Client: How can a nanobody grip a surface of helices and loops where acidic, basic and nonpolar side chains lie close together? My target is a DUF1284 domain-containing protein from Lachnospiraceae, possibly just one domain of it.

Target sequence: MNLILRPHHLLCTQSYEGRGYSPQFVENMDKITDILRKPTPTRICLKRDTDSLCEKCPNKLGENQCRGQDHVKKIDEKVLQYFHLEEKEYEYQSLIGKIREEMKEEILEDICGECSWYQNDGCIIRECVGIEG

Starting nanobody: QVQLVESGGGLVQAGGSLRLSCAASGSIISKNRMGWYRQAPGKQRELVAAIGRRGGLRYADSVKGRFTISRDNAKNTVYLQMNSLKPGDTAVYYCNLKEFLQYGPESYWGQGTQVTVSS

This is the structural model for those sequences.
């Protein structure tokens, strides 16, 4: 199974709780997270590009184009840098384990601090990465 | 099996109060995040209030100062005290238990209880 994820979507696939931009986006996110949120190892490919989640996202403007593209590219770079990741194939469960082990509050705020979902909508990312709890 | 049973919903006049209860079985609420969510017709389900395993509290801006989440670990029950109710609070309210597993969160939901606030 070969899902493509852009780097910051490693966090989004953990924090997603059935809310999204449209019914088609929610259906796609439900499907992807059902695959990823299992103990069974799942291979993913990290790419700084529009990815499997973007396919149903209303903010996708075209191939490798997204509303707010400059911001999204910046946070992808931060994820790659903070966790020393490359654009290659990984095991999702191993990556999530690495992120949970290495995440710190200041890193999370630098990546997510400007996100409206993080600020206002009850985002659970802090618990998902082990900062609250 | 994790089971969540809500109670305490009903019809109330604006300005009134209700207290929702959620009794949990098959899991220990003090080891998990507990939350109340609501869904009005034509809208997506939204977080109302949450209490983390270490007692951290989170509230939607629209309910801050009016709603209080609490828990009784001995009874394995979580509560939502709703004061100064407004017609905009009308919704089905759901109890949620969230386990944070190594590979992601896992949610368990109650069946919901209707809260209707008349003007």
């Amino acid at each position: 199974m070969n899902l493509i994820l852009r780097p910051h979507h490693l966090l989004c696939t953990q924090s997603y709780e059935g809310r999204g931009y449209s019914p088609q986006f929610v259906e796609n996110m439900d499907k992807i997270t059902d695959i990823l949120r299992k103990p069974t190892p799942t291979r993913i490919c990290l790419k700084r590009d529009t990815d499997s989640l973007c396919e149903k996202c209303p903010n996708k403007l075209g191939e490798n184009q997204c509303r707010g593209q400059d911001h999204v590219k910046k946070i992808d770079e931060k994820v790659l840098q903070y966790f020393h990741l490359e654009e290659k194939e990984y095991e999702y469960q191993s990556l999530i384990g690495k992120i949970r082990e290495e995440m710190k509050e200041e890193i999370l705020e630098d990546i997510c601090g400007e996100c409206s979902w993080y600020q206002n909508d009850g985002c659970i990312i802090r618990e998902c990465v082990g900062i609250e709890g | 099996q994790v089971q969540l049973v809500e109670s305490g919903g009903g019809l109330v006049q604006a300005g009134g109060s209700l207290r929702l209860s959620c009794a949990a079985s098959g899991s220990i609420i003090s080891k998990n995040r507990m939350g109340w969510y609501r869904q009005a017709p034509g809208k997506q389900r939204e977080l109302v209030a949450a209490i983390g395993r270490r007692g951290g509290l989170r509230y939607a801006d629209s309910v801050k100062g009016r709603f209080t989440i609490s828990r009784d670990n001995a009874k394995n029950t979580v509560y939502l005290q709703m004061n100064s109710l407004k017609p905009g609070d009308t919704a089905v309210y759901y109890c949620n238990l969230k386990e944070f597993l190594q590979y992601g969160p896992e949610s368990y939901w109650g069946q919901g209880t209707q809260v209707t606030v008349s003007s």

Consultant: It has to cover nonpolar groups without burying charges that lack a partner. All structures and binding changes here are computed from modelled interfaces, not measured. Numbering runs sequentially along each chain and follows no antibody scheme.

Client: What does L101D in the binder's CDR3 do?

Consultant: It ranks worse than the start. A nonpolar leucine becomes a short acid, but neither design has a reliable placement on the target, so contacts cannot explain the difference.

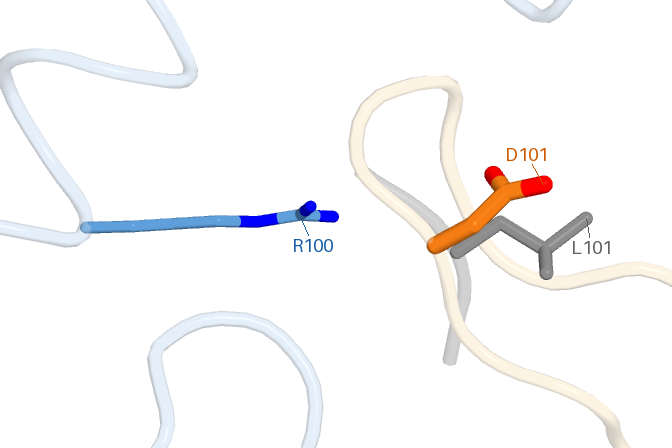
L101D near target R100, with the old side chain gray, the new one orange and target residues blue. Each close-up shows one of several predicted models, with close polar atoms joined by dashes; the text counts only contacts that most of the models share.

Client: And F100Y, next door?

Consultant: The predicted effect is negative. Tyrosine adds a polar hydroxyl to the ring, and how the nanobody docks remains uncertain.

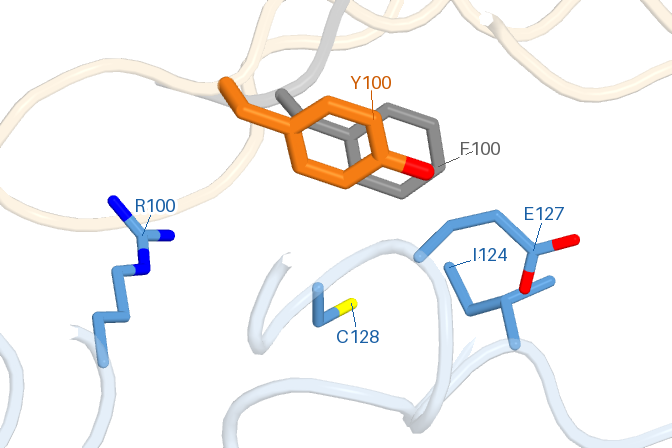
F100Y with target R100, I124, E127 and C128.

Client: What about Y103I/P105R in the same loop?

Consultant: The pair ranks worse. It trades an aromatic ring for a branched chain and a rigid proline for a flexible cation. No dependable binding mode emerges, and neither replacement can be blamed individually.

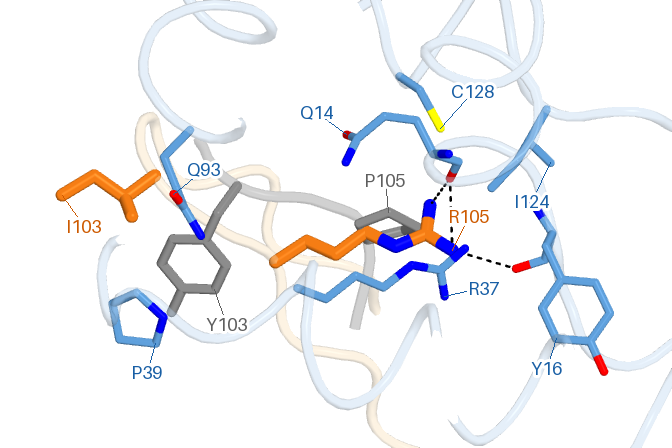
Y103I/P105R with target residues including Q14, R37, P39 and I124.

Client: How does P105I fare?

Consultant: It ranks worse too. Isoleucine stays nonpolar but releases proline's restraint on the backbone. Loop shape may therefore matter, though there are no trustworthy contacts to confirm it.

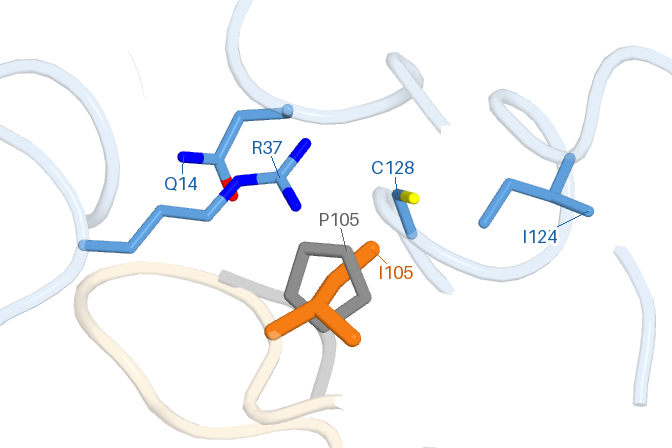
P105I with target Q14, R37, I124 and C128.

Client: And Q102T, also in CDR3?

Consultant: This variant ranks better and becomes the parent sequence, on which further replacements build. The nanobody now has a well-defined predicted position. T102 only grazes target I96 and R100, so the shorter, branched side chain may help by shaping the loop.

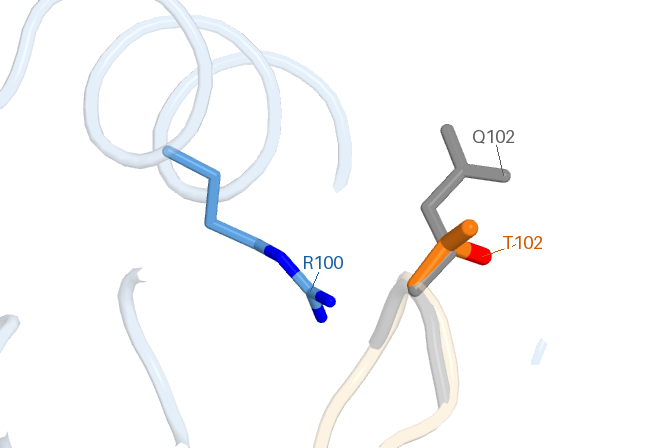
Q102T beside target R100.

Client: What does F100Y/P105L do on that background?

Consultant: Its predicted effect is strongly negative. In the parent sequence, binder F100 lies against target I124, E127 and C128, while binder P105 rests on target Q14, R37, I124 and C128. The variant loses its defined placement. This shared patch may need a close fit, although the two effects are not separated here.

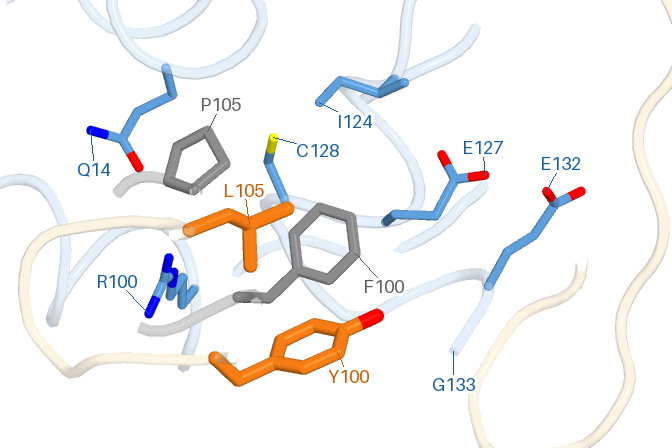
F100Y/P105L with target residues including Q14, I124, E127 and C128.

Client: What about K98N, near the base of CDR3?

Consultant: It ranks better and is kept. The lysine forms a salt bridge with target E17 and leans on I124, whereas asparagine only brushes both. Elsewhere, binder R33 gains packing against target I124, and framework Y37 and R45 reach target R19, through packing and a backbone hydrogen bond respectively. Binder R58 loses its links to target C123 and E127. The smaller side chain may permit a resettling that outweighs the lost salt bridges.

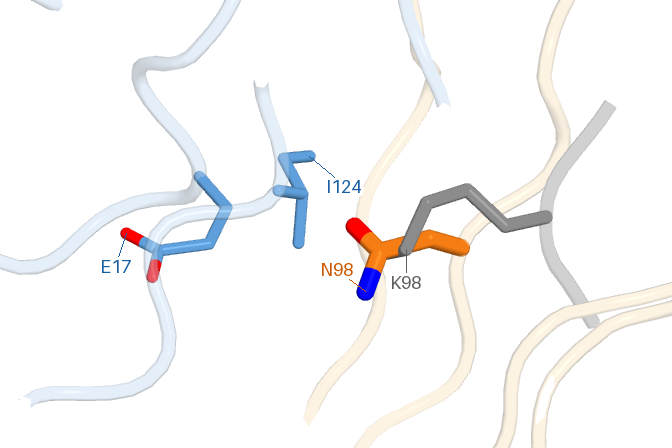
K98N with target E17 and I124.

Client: And S107Q, toward the other end of CDR3?

Consultant: It ranks far worse. The serine sits against target E17, and with glutamine the docking becomes uncertain. There may be too little room for a longer side chain.

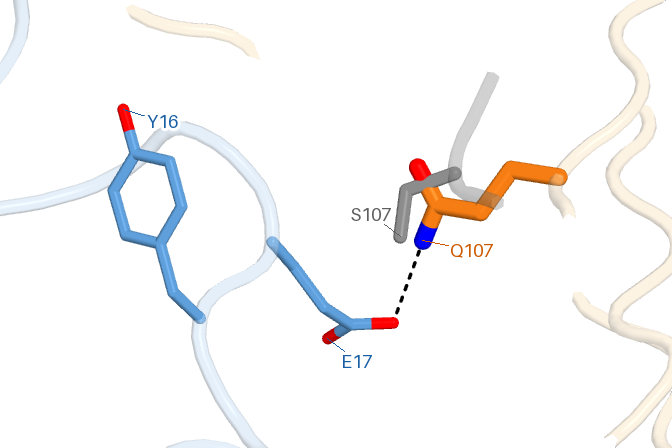
S107Q with target Y16 and E17.

Client: What happens with R53Y in CDR2?

Consultant: The predicted effect is large and negative. The arginine holds target E127 through a salt bridge and hydrogen bonds involving each partner's backbone. Tyrosine cannot pair charges that way, and this variant has no reliable placement.

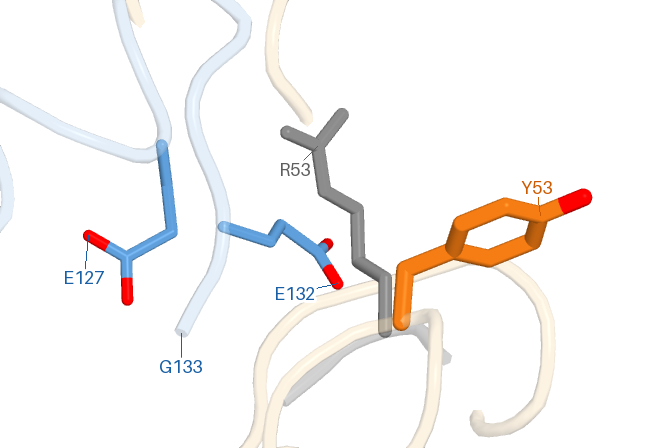
R53Y with target E127, E132 and G133.

Client: And R53L?

Consultant: That also ranks far worse, with no settled binding mode. Leucine's side chain offers target E127 neither charge nor hydrogen bonds, which suggests that this parent sequence relies on the arginine.

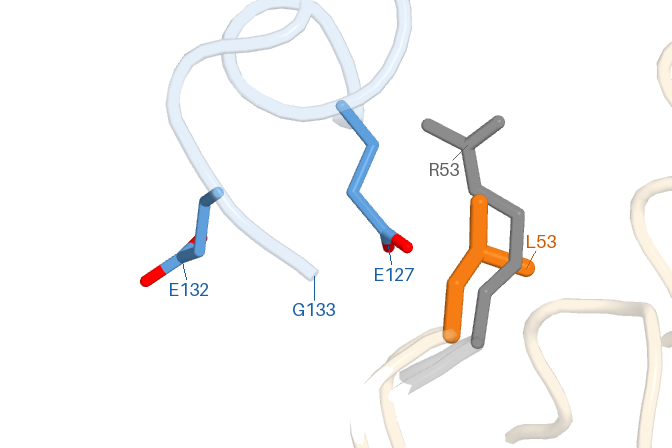
R53L laid onto the parent sequence's pose, with target E127, E132 and G133.

Client: What about R53Y/E106R, spanning CDR2 and CDR3?

Consultant: Together they rank better, and both enter the parent sequence. Binder Y53 gives up the arginine's bonds to target E127 and rests against G133, the last target residue. Position 106 makes no lasting target contact before or after. Since R53Y alone ranks far worse, E106R makes the difference in this pairing. Reversing that charge might alter loop shape or longer-range electrostatics, but the contacts do not explain it.

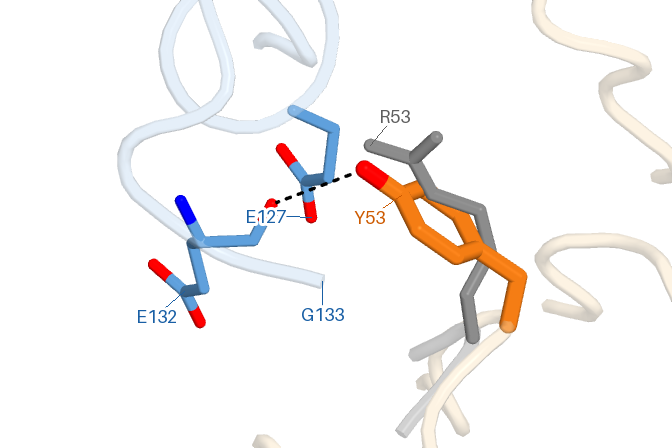
R53Y from the R53Y/E106R variant, with target E127, E132 and G133.

Client: What does L57I in CDR2 do?

Consultant: The ranking is essentially unchanged, so leucine stays. Neither isomer keeps in contact with the target.

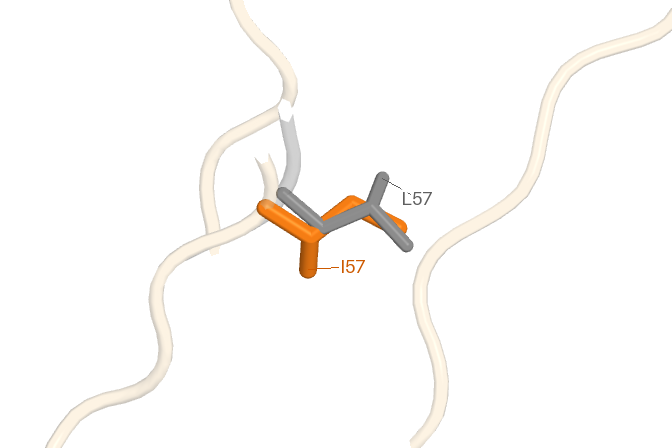
L57I, with no target residue close enough to draw.

Client: And S107H?

Consultant: Its predicted effect is sharply negative. A bulky ring replaces the serine against target E17, and the complex is no longer well defined. As with glutamine, crowding is a plausible cause.

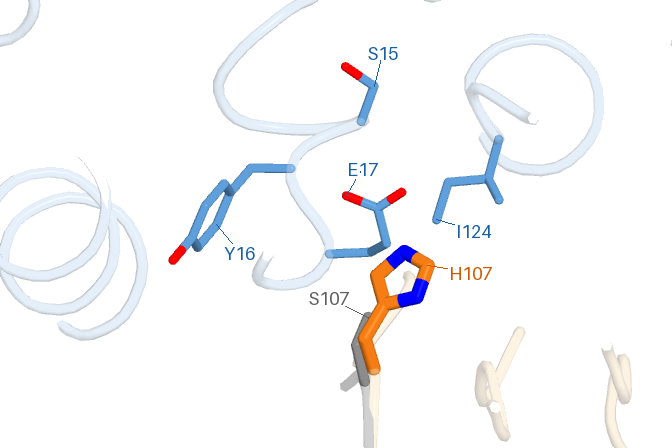
S107H laid onto the parent sequence's pose, with target S15, Y16, E17 and I124.

Client: How about R33N in CDR1?

Consultant: This variant ranks far worse. The arginine lies along target I124 and E127 and forms a salt bridge with the latter. With asparagine the placement becomes unreliable, probably because it lacks both the reach and the charge.

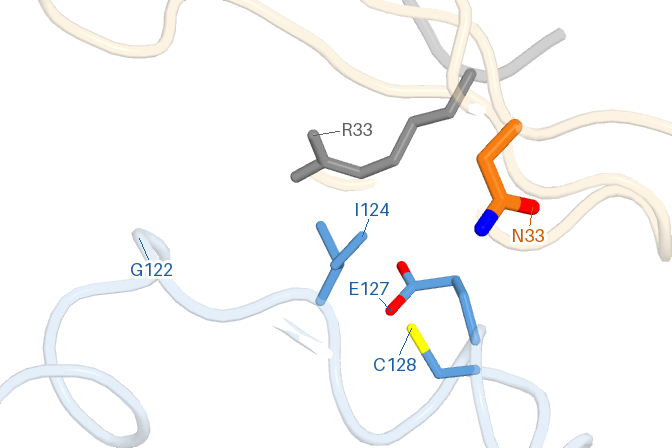
R33N with target G122, I124, E127 and C128.

Client: And G56S/E99L, in CDR2 and CDR3?

Consultant: The predicted effect is positive, and both are carried forward. Glycine merely skims target G133, while serine packs against E132 and hydrogen-bonds to the G133 backbone through its own backbone and hydroxyl. Binder G55 and R33 gain hydrogen bonds to the backbones of target G133 and G122 respectively, and binder N98 settles against target I124. A close approach of like charges, binder E46 and target D121, also disappears. Position 99 has no persistent contact either way, but removing its charge could contribute, so serine cannot take sole credit.

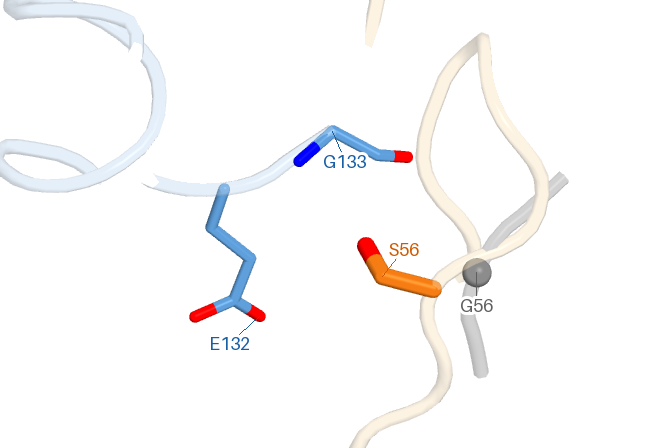
G56S with target E132 and G133.

Client: What about S30R in CDR1?

Consultant: It ranks better and joins the parent sequence. Neither side chain steadily touches the target, and binder R33 loses its packing against target I124, so the contacts leave this gain unexplained.

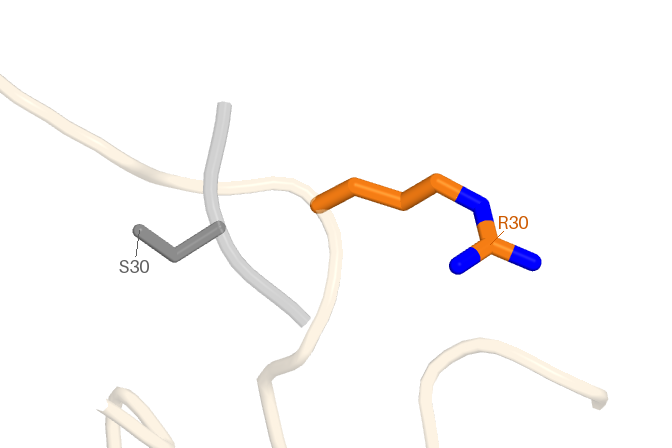
S30R, with no target residue near enough to show.

Client: And F100D/P105D in CDR3?

Consultant: The pair ranks far worse. Both original rings cover target I124 and C128, and the backbone of binder P105 hydrogen-bonds to target R37. With the aspartates, no dependable complex is predicted. Burying acids on a nonpolar patch beside target E127 is likely to be costly.

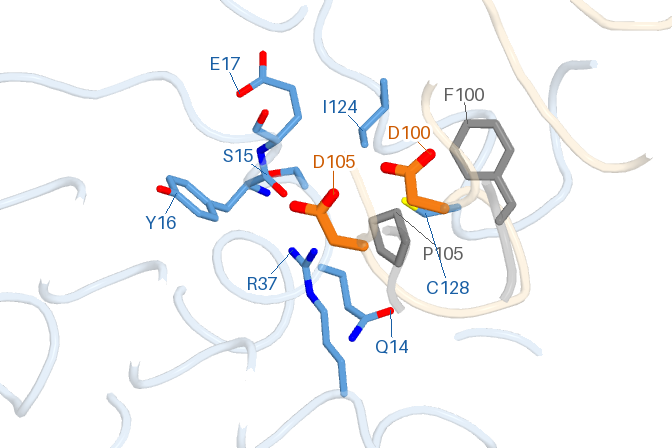
F100D/P105D laid onto the parent sequence's pose, with target residues including Q14, R37, I124 and C128.

Client: Which design ranks best overall?

Consultant: The one carrying S30R/R53Y/G56S/K98N/E99L/Q102T/E106R. It ranks far better than the start, and its interface is predicted with confidence.

Its sequence: QVQLVESGGGLVQAGGSLRLSCAASGSIIRKNRMGWYRQAPGKQRELVAAIGYRGSLRYADSVKGRFTISRDNAKNTVYLQMNSLKPGDTAVYYCNLNLFLTYGPRSYWGQGTQVTVSS

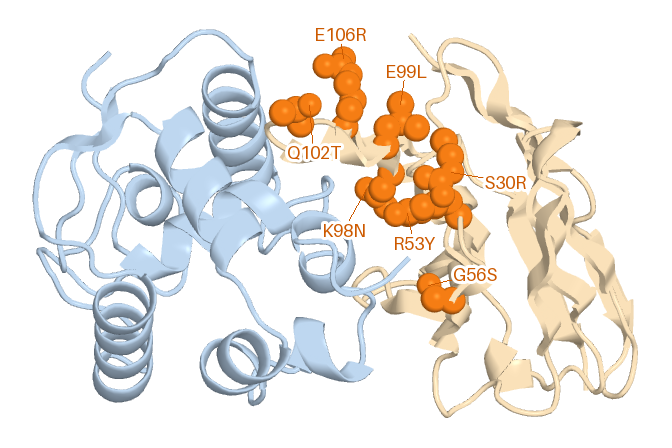
The whole complex, with the target pale blue, the binder pale orange and side chains that differ from the start as orange spheres.

Client: So what does this target want from a binder?

Consultant: The predictions favor nonpolar rings at binder F100 and P105 over target I124 and C128, with aromatic Y103 against target R37, K38, P39 and Q93. Long cations meet the nearby acids: binder R33 pairs with target E127, and binder R58 with E127 and E132. CDR2 residues 53 to 56 hold target G133 through backbone hydrogen bonds, joined by the hydroxyl of S56, while framework Y37, R45 and W109 surround target R19.

They also favor compact polar residues at binder N98, T102 and S107, and arginine at 30 despite its lack of steady contact. They disfavor bulk at 107, aspartate at 101, shortening R33 to a neutral residue, and every tested variant that alters F100 or P105. Avoid replacing R53 in isolation, since tyrosine there ranks better only in the company of E106R.